A phenylalanine on one helix of the target, a PCP reductase family protein from an Omnitrophica bacterium, lay where two loops of a nanobody met, touched by both CDR1 and CDR3.

Target sequence: MTDSPKVNADFPWDSDAAAKFQEMLRRMPVFARPMAERPVARKAEQLAVAGGQSAVSVRYLIDAFFEVTPFGFHGPMMTDMEAVGLDYRSFGHPRDYTRG

Starting nanobody sequence: QVQLVESGGGLVQAGGSLRLSCAASERISSFPAMGWFRQAPGKEREFVAAILSSGGSTDYADSVKGRFTISRDNNKNTISLQMNSLKPEDTAVYYCAAASPRDGGTFADIIVHWGQGTQVTVSS

Predicted starting complex, target first:
């Protein structure tokens, strides 16, 4: 059971978004998960609220990952997003490498 | 080899304060994430606080929020943990951690580098 941010206790998540968030976390080393879990969840909930939504959808999960994840981890993040079916390109996040 | 060396641990009475420091052998700006974990006897190592390289975002375990503050000093090449209002349940070995990507990897390939730890003992 992952901890949610305290911005809004029990703020709802679409079941698909919640499941894919957990898949992303499971792909991390156990000790690295806490460094990502709460900041990403908090940001996703903030973005959903700012967007006038009553729940976190996959779009807001993806946006939160891109916003929170330090740039040095974006490559690994995007590779794992592809593996779990988070289609970040469809939500405006090109895989833009300066050399590729 | 990345080396992390903690200092500042010790014995303190409940209600007291301690400041831990972690010195790194490489530039701390090169680590996308750094933080503190702790392990009490007979318990699993648990997350305490993290600081991200971008924007200085921080996060804290619920049990320490409002009492502990993580900070970064790029000039001294250290991160620190200010621990206020200490309680006996804060007694643990505190470990500095730094996370870095592996070239061409996935999240499973993130490397977590650990310090040797510093003992914090809070007497009642």

That residue was the target's F73 (numbering runs sequentially along each chain, with no antibody scheme). Nearby, the target's F31 and M35 rested against the binder's framework. Every structure and change in binding described here was computed, and none was checked by measurement. Each variant was built on the best design so far, called the reference, and its replacements were kept only if it did better.

## Variant 1: L52F, R102G and G105S

The predicted affinity conferred by L52F, R102G and G105S exceeded that of the starting design, and all three were kept. In CDR2, F52 lay against the target's P70, as leucine had. In CDR3, S105 gained a backbone hydrogen bond to the target's T79, while position 102 made no lasting contact in either form. The binder's S54 also bonded to the backbone of target F71. The new bonds may have helped, but no single replacement could be credited.

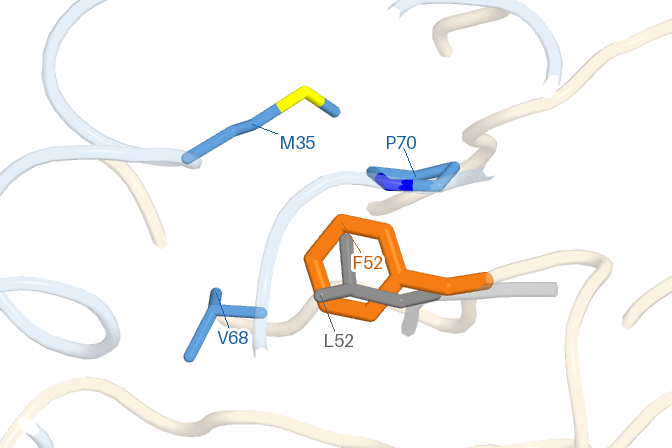
L52F beside target M35, V68 and P70, with the old side chain gray, the new one orange and the target's residues blue. Each close-up shows one of several predicted models, with close polar atoms joined by dashes; the discussion ignores those that don't recur across predictions.

## Variant 2: P32F, A33I and S54I

Introducing P32F, A33I and S54I was predicted to lower binding. In CDR1, F32 kept proline's contacts with the target's P70 and F73 but exchanged G72 for T69, and I33 settled against target M35. Isoleucine has no hydroxyl, so position 54 gave up its hydrogen bond and leaned on target P70 instead. The added nonpolar contact apparently did not repay what was disturbed.

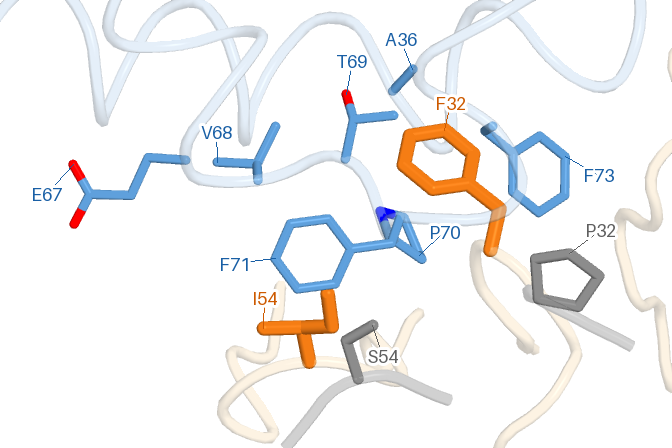
P32F and S54I with target T69, P70, F71 and F73.

## Variant 3: A33L and A108L

Calculations indicated that A33L with A108L disfavored complex formation. L33 reached the target's F31, M35 and F73, where alanine had made little contact. In CDR3, A108 had shared a backbone-to-backbone hydrogen bond with target R27, whereas L108 merely rested against that residue. The binder's S54 lost its bond too, so the cost may have been in polar contacts.

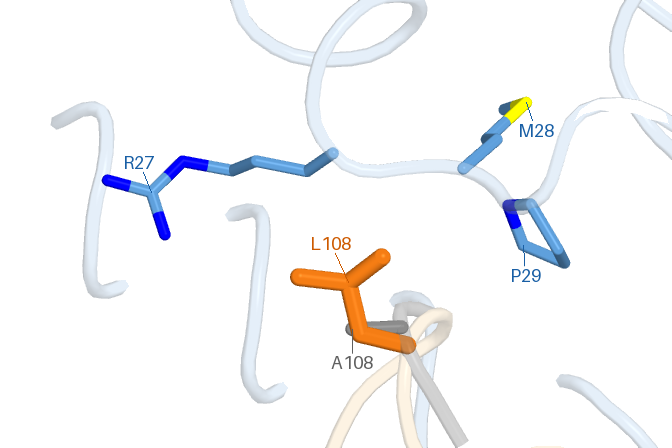
A108L beside target R27, M28 and P29.

## Variant 4: A108L

Where A108L was made alone, the binder's predicted affinity slipped. The complex could not be modelled reliably, leaving the new contacts unknown. Together with the previous variant, this suggested that a small side chain lets the loop's backbone approach the target's R27.

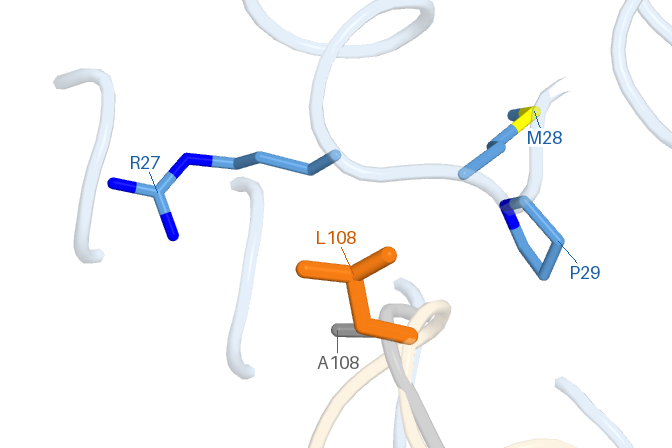
The single replacement A108L with target R27, M28 and P29.

## Variant 5: A99F

Adding A99F to the binder was expected to make binding much tighter, and it joined the reference. Alanine at this CDR3 position had touched only the target's F73. Phenylalanine instead reached F31, A32 and M35, probably covering a nonpolar stretch of target helix that a methyl group had left poorly filled.

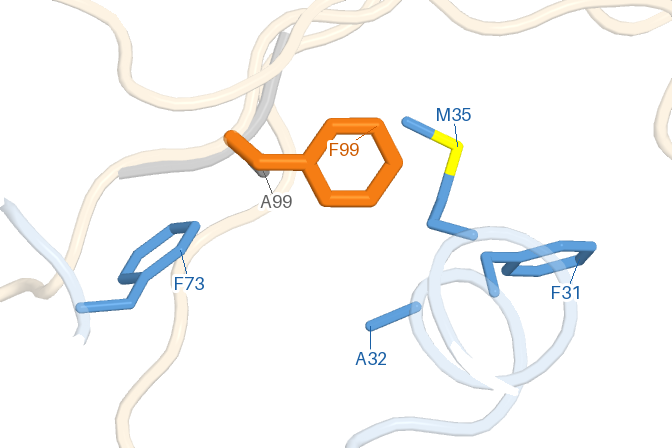
A99F among target F31, A32, M35 and F73.

## Variant 6: P32N and I110K

The complex bearing P32N and I110K was predicted to be far looser than with the reference. The binder's P32 had sat against target P70, G72 and F73, and its I110 against P29 and F73. No dependable structure emerged, but polar side chains plausibly suited neither of these nonpolar spots.

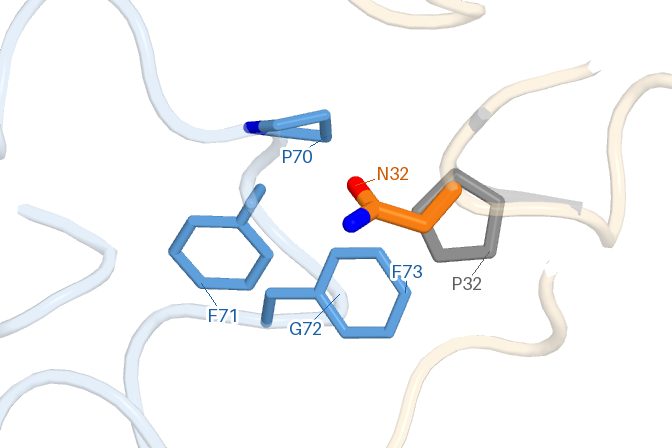
P32N laid onto the earlier design's pose, near target P70, F71, G72 and F73.

## Variant 7: P32R

The computed affinity conferred by P32R trailed that of the reference by a wide margin. Again the binder could not be placed with confidence, but this time position 32 alone was responsible. Compact, rigid proline probably fitted against the target's P70, G72 and F73 in a way that long, charged arginine could not.

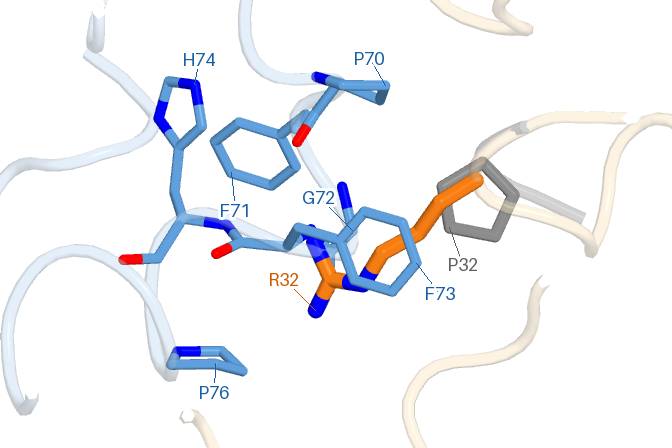
P32R laid onto the earlier design's pose, near target P70, G72, F73 and H74.

## Variant 8: F52L, F99A and S100T

Introducing F52L, F99A and S100T lowered predicted binding. The first two restored starting residues, giving up close contact with the target's M35 and P70 at position 52, and with F31, A32 and M35 at position 99. Residue 100 only grazed target F73 either way. The result was consistent with undoing the earlier gain from A99F.

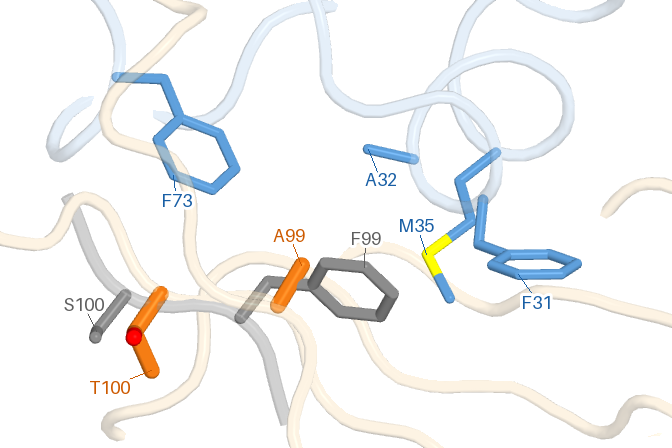
F99A and S100T with target F31, A32, M35 and F73.

## Variant 9: S54N and F107I

Calculations indicated that S54N with F107I strongly disfavored complex formation. In CDR3, F107 had nestled among the target's M24, M28, P76, M77 and D80, and the smaller isoleucine no longer reached M24. N54 bonded to the backbone of target V68 instead of F71, and the binder's D59 lost its salt bridge with target R42. An underfilled methionine-rich pocket was a plausible cause, though F107I was not tested alone.

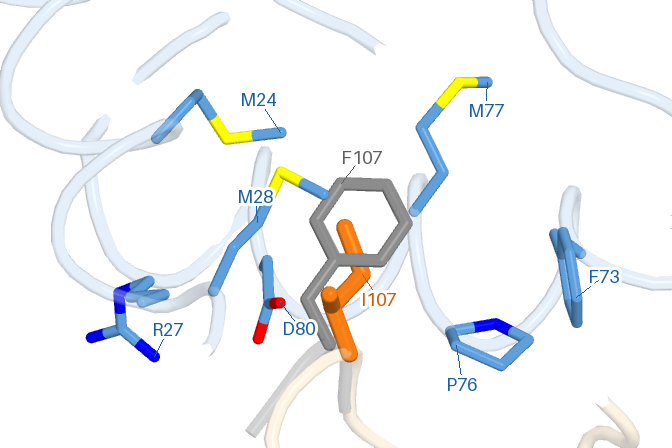
F107I among target M24, M28, P76, M77 and D80.

## Variant 10: S105Q, F107V and I110N

Where S105Q, F107V and I110N were made, modelled affinity fell steeply. There was no trustworthy arrangement from which to read new contacts. Judging from the old ones, valine may have been too small for the target's methionine-rich pocket, and asparagine too polar for its P29 and F73.

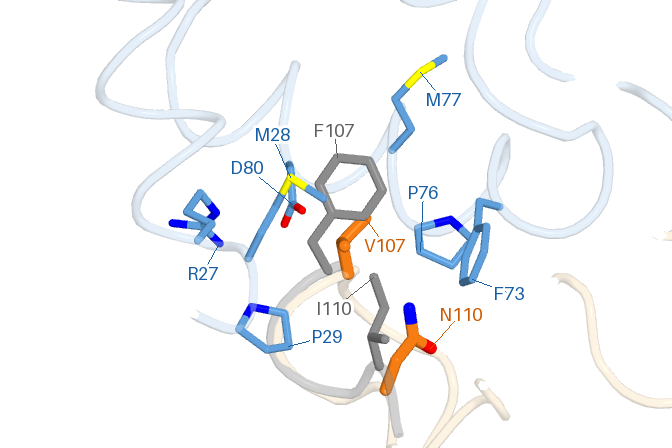
F107V and I110N with target M28, P29, F73, P76 and M77.

## Variant 11: S105G and I110L

Adding S105G and I110L was expected to make binding weaker. Glycine preserved the backbone hydrogen bond to the target's T79. L110 still met target P29 but lost F73, and the binder's F99 came away from target A32. Leucine's different branching may have spoiled the fit, or glycine may have loosened the loop.

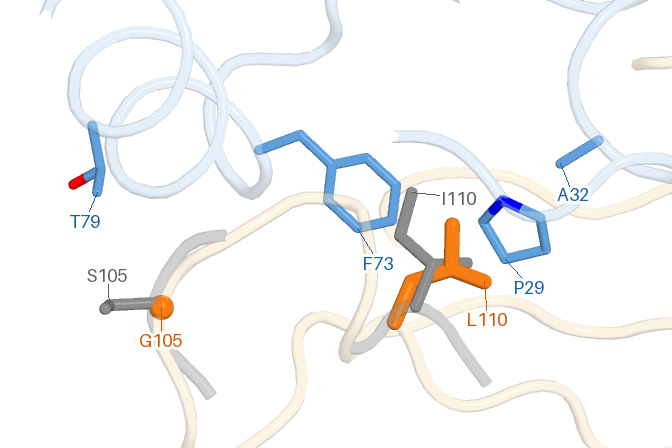
I110L and S105G with target P29, A32, F73 and T79.

## Variant 12: T106M and I110W

The modelled complex bearing T106M and I110W was likely much looser than with the reference. Residue 106 stayed at the fringe of the interface. W110 added the target's M28 and A32 to isoleucine's partners, while the binder's F99 lost A32. The large ring may have crowded its neighbor, though the contacts alone did not explain so large a drop.

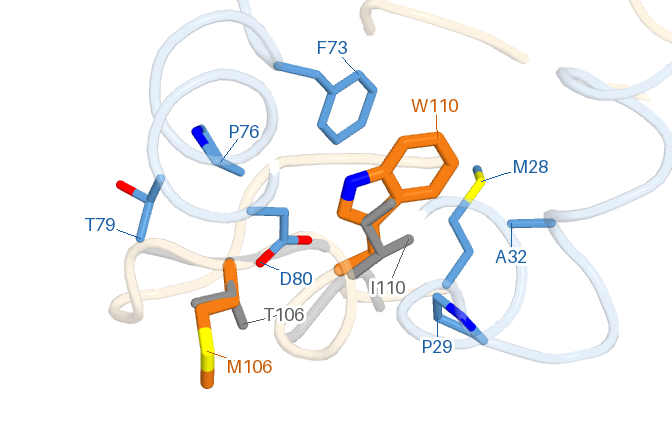
I110W and T106M with target M28, P29, A32, F73 and T79.

## Variant 13: F52R

The predicted affinity conferred by F52R roughly equaled that of the reference, so F52 stayed. Arginine still lay along the target's P70, and it replaced side-chain packing against M35 with hydrogen bonds to the backbones of M35 and V68. One kind of contact seemed to compensate for the other.

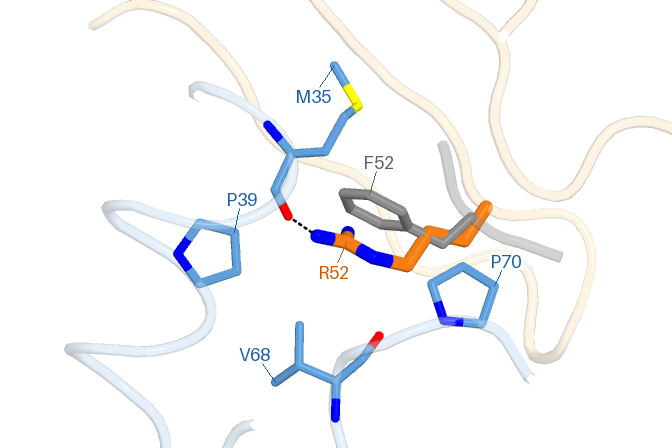
F52R beside target M35, P39, V68 and P70.

## Variant 14: F99L and S105D

Introducing F99L and S105D raised predicted binding, and both entered the reference. L99 held on to the target's A32 and M35 while trading F31 for F73. D105 retained the backbone bond to target T79, added another hydrogen bond to it and formed a salt bridge with target R95. Either the charge pairing or leucine's fit could have supplied the gain.

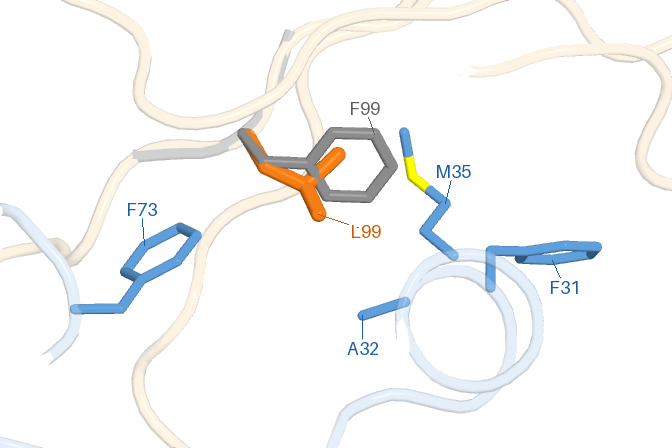
F99L among target F31, A32, M35 and F73.

## Variant 15: S54R

Calculations indicated that S54R was about neutral toward complex formation, and it was not kept. Serine by now only brushed the target's P70 and F71. Arginine lay against target E67, P70 and F71, with hydrogen bonds to H74 and the backbones of F66, E67 and T69. Perhaps the cost of immobilizing it and stripping away its water canceled those gains.

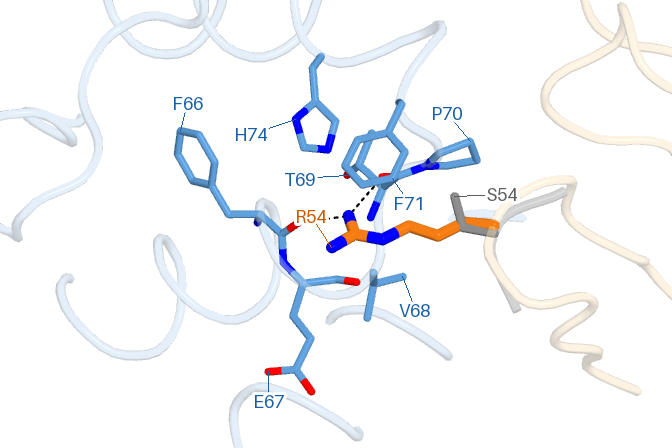
S54R with target F66, E67, T69, P70, F71 and H74.

## Variant 16: L99G

Where L99G was made, predicted affinity dropped sharply. Leucine had bridged the target's A32, M35 and F73, whereas glycine scarcely reached F73. Removing the side chain probably left a gap, in keeping with the earlier advantage of phenylalanine over alanine.

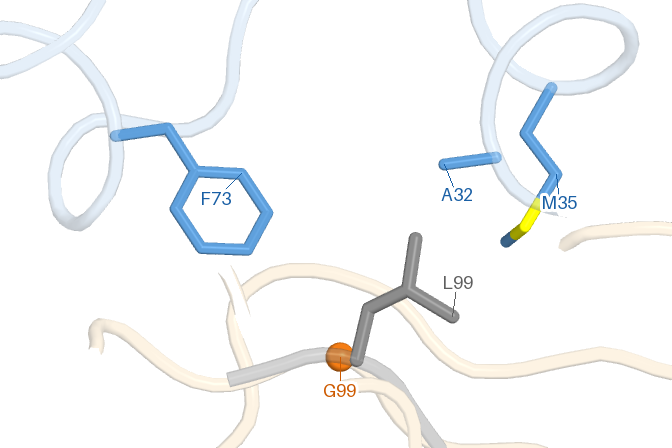
L99G beside target A32, M35 and F73.

## Variant 17: S100E and I110L

Adding S100E and I110L was expected to weaken binding. E100, like serine, hardly met the target's F73. L110 kept both target P29 and F73 this time, but the binder's L99 lost F73. Both variants containing I110L had thus fared worse, hinting at a preference for isoleucine's shape, although glutamate's charge could also have mattered.

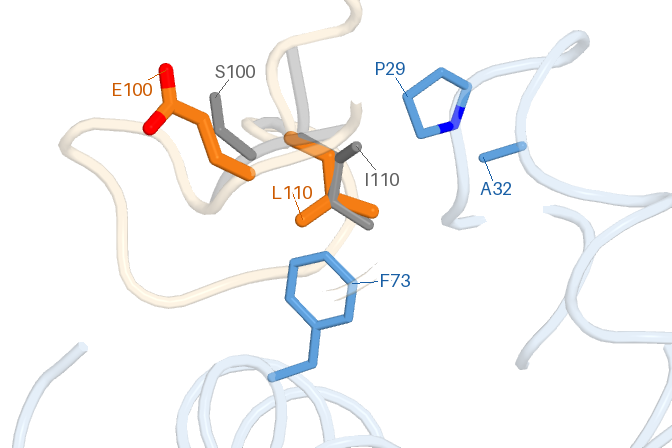
I110L and S100E with target P29, A32 and F73.

## Variant 18: G35D, A50L and I110F

The complex bearing G35D, A50L and I110F was computed to be far looser than with the reference. The binder's D35, in CDR1, brought a charge near the target's nonpolar P34, and L50, in CDR2, shifted from target M35 to P34. F110 gained contact with M35, but the binder's framework residues F37 and F47 lost it. Together the replacements seemed to disrupt the packing around that methionine.

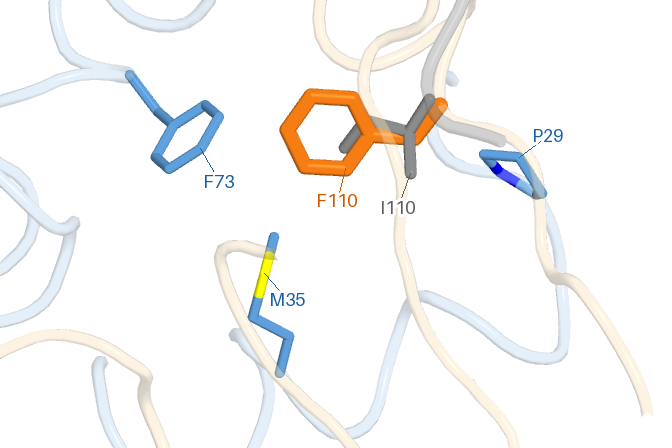
I110F beside target P29, M35 and F73.

## What this target wants

The best design was variant 14, which carried L52F, A99L, R102G and G105D relative to the start. It was predicted to bind far better than the starting nanobody, with a confidently modelled interface.

Final sequence: QVQLVESGGGLVQAGGSLRLSCAASERISSFPAMGWFRQAPGKEREFVAAIFSSGGSTDYADSVKGRFTISRDNNKNTISLQMNSLKPEDTAVYYCAALSPGDGDTFADIIVHWGQGTQVTVSS

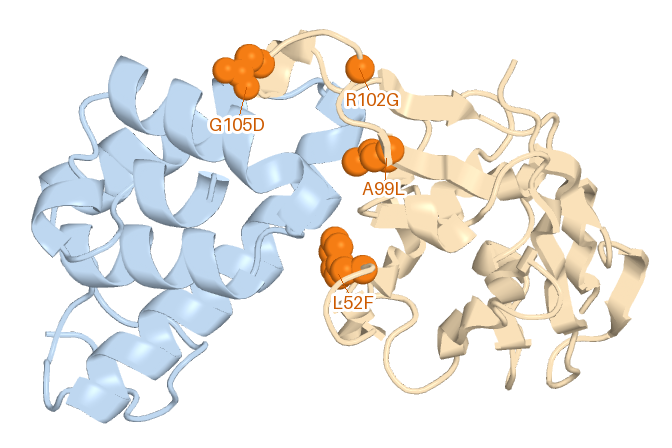
The whole final complex, with the target pale blue, the binder pale orange and the side chains that differ from the start as orange spheres.

The predictions favored a closely fitted nonpolar surface over the target's F31, M35 and F73, supported by the binder's framework residues F37, F47 and W114. The clearest preference was for a substantial hydrophobic side chain, leucine or phenylalanine, at binder position 99. They also favored keeping proline at 32 and alanine at 108. Phenylalanine at 107, in the methionine-rich pocket, and isoleucine at 110 looked important too, though neither was ever replaced alone.

Toward the edge, the favored design paired aspartate at binder position 105 with the target's T79 and R95, while positions 52 and 54 tolerated arginine without benefit. The predictions argued against emptying position 99, enlarging 108, shrinking 107, or putting polar or bulkier side chains at 32 and 110, even when the extra bulk touched more of the target.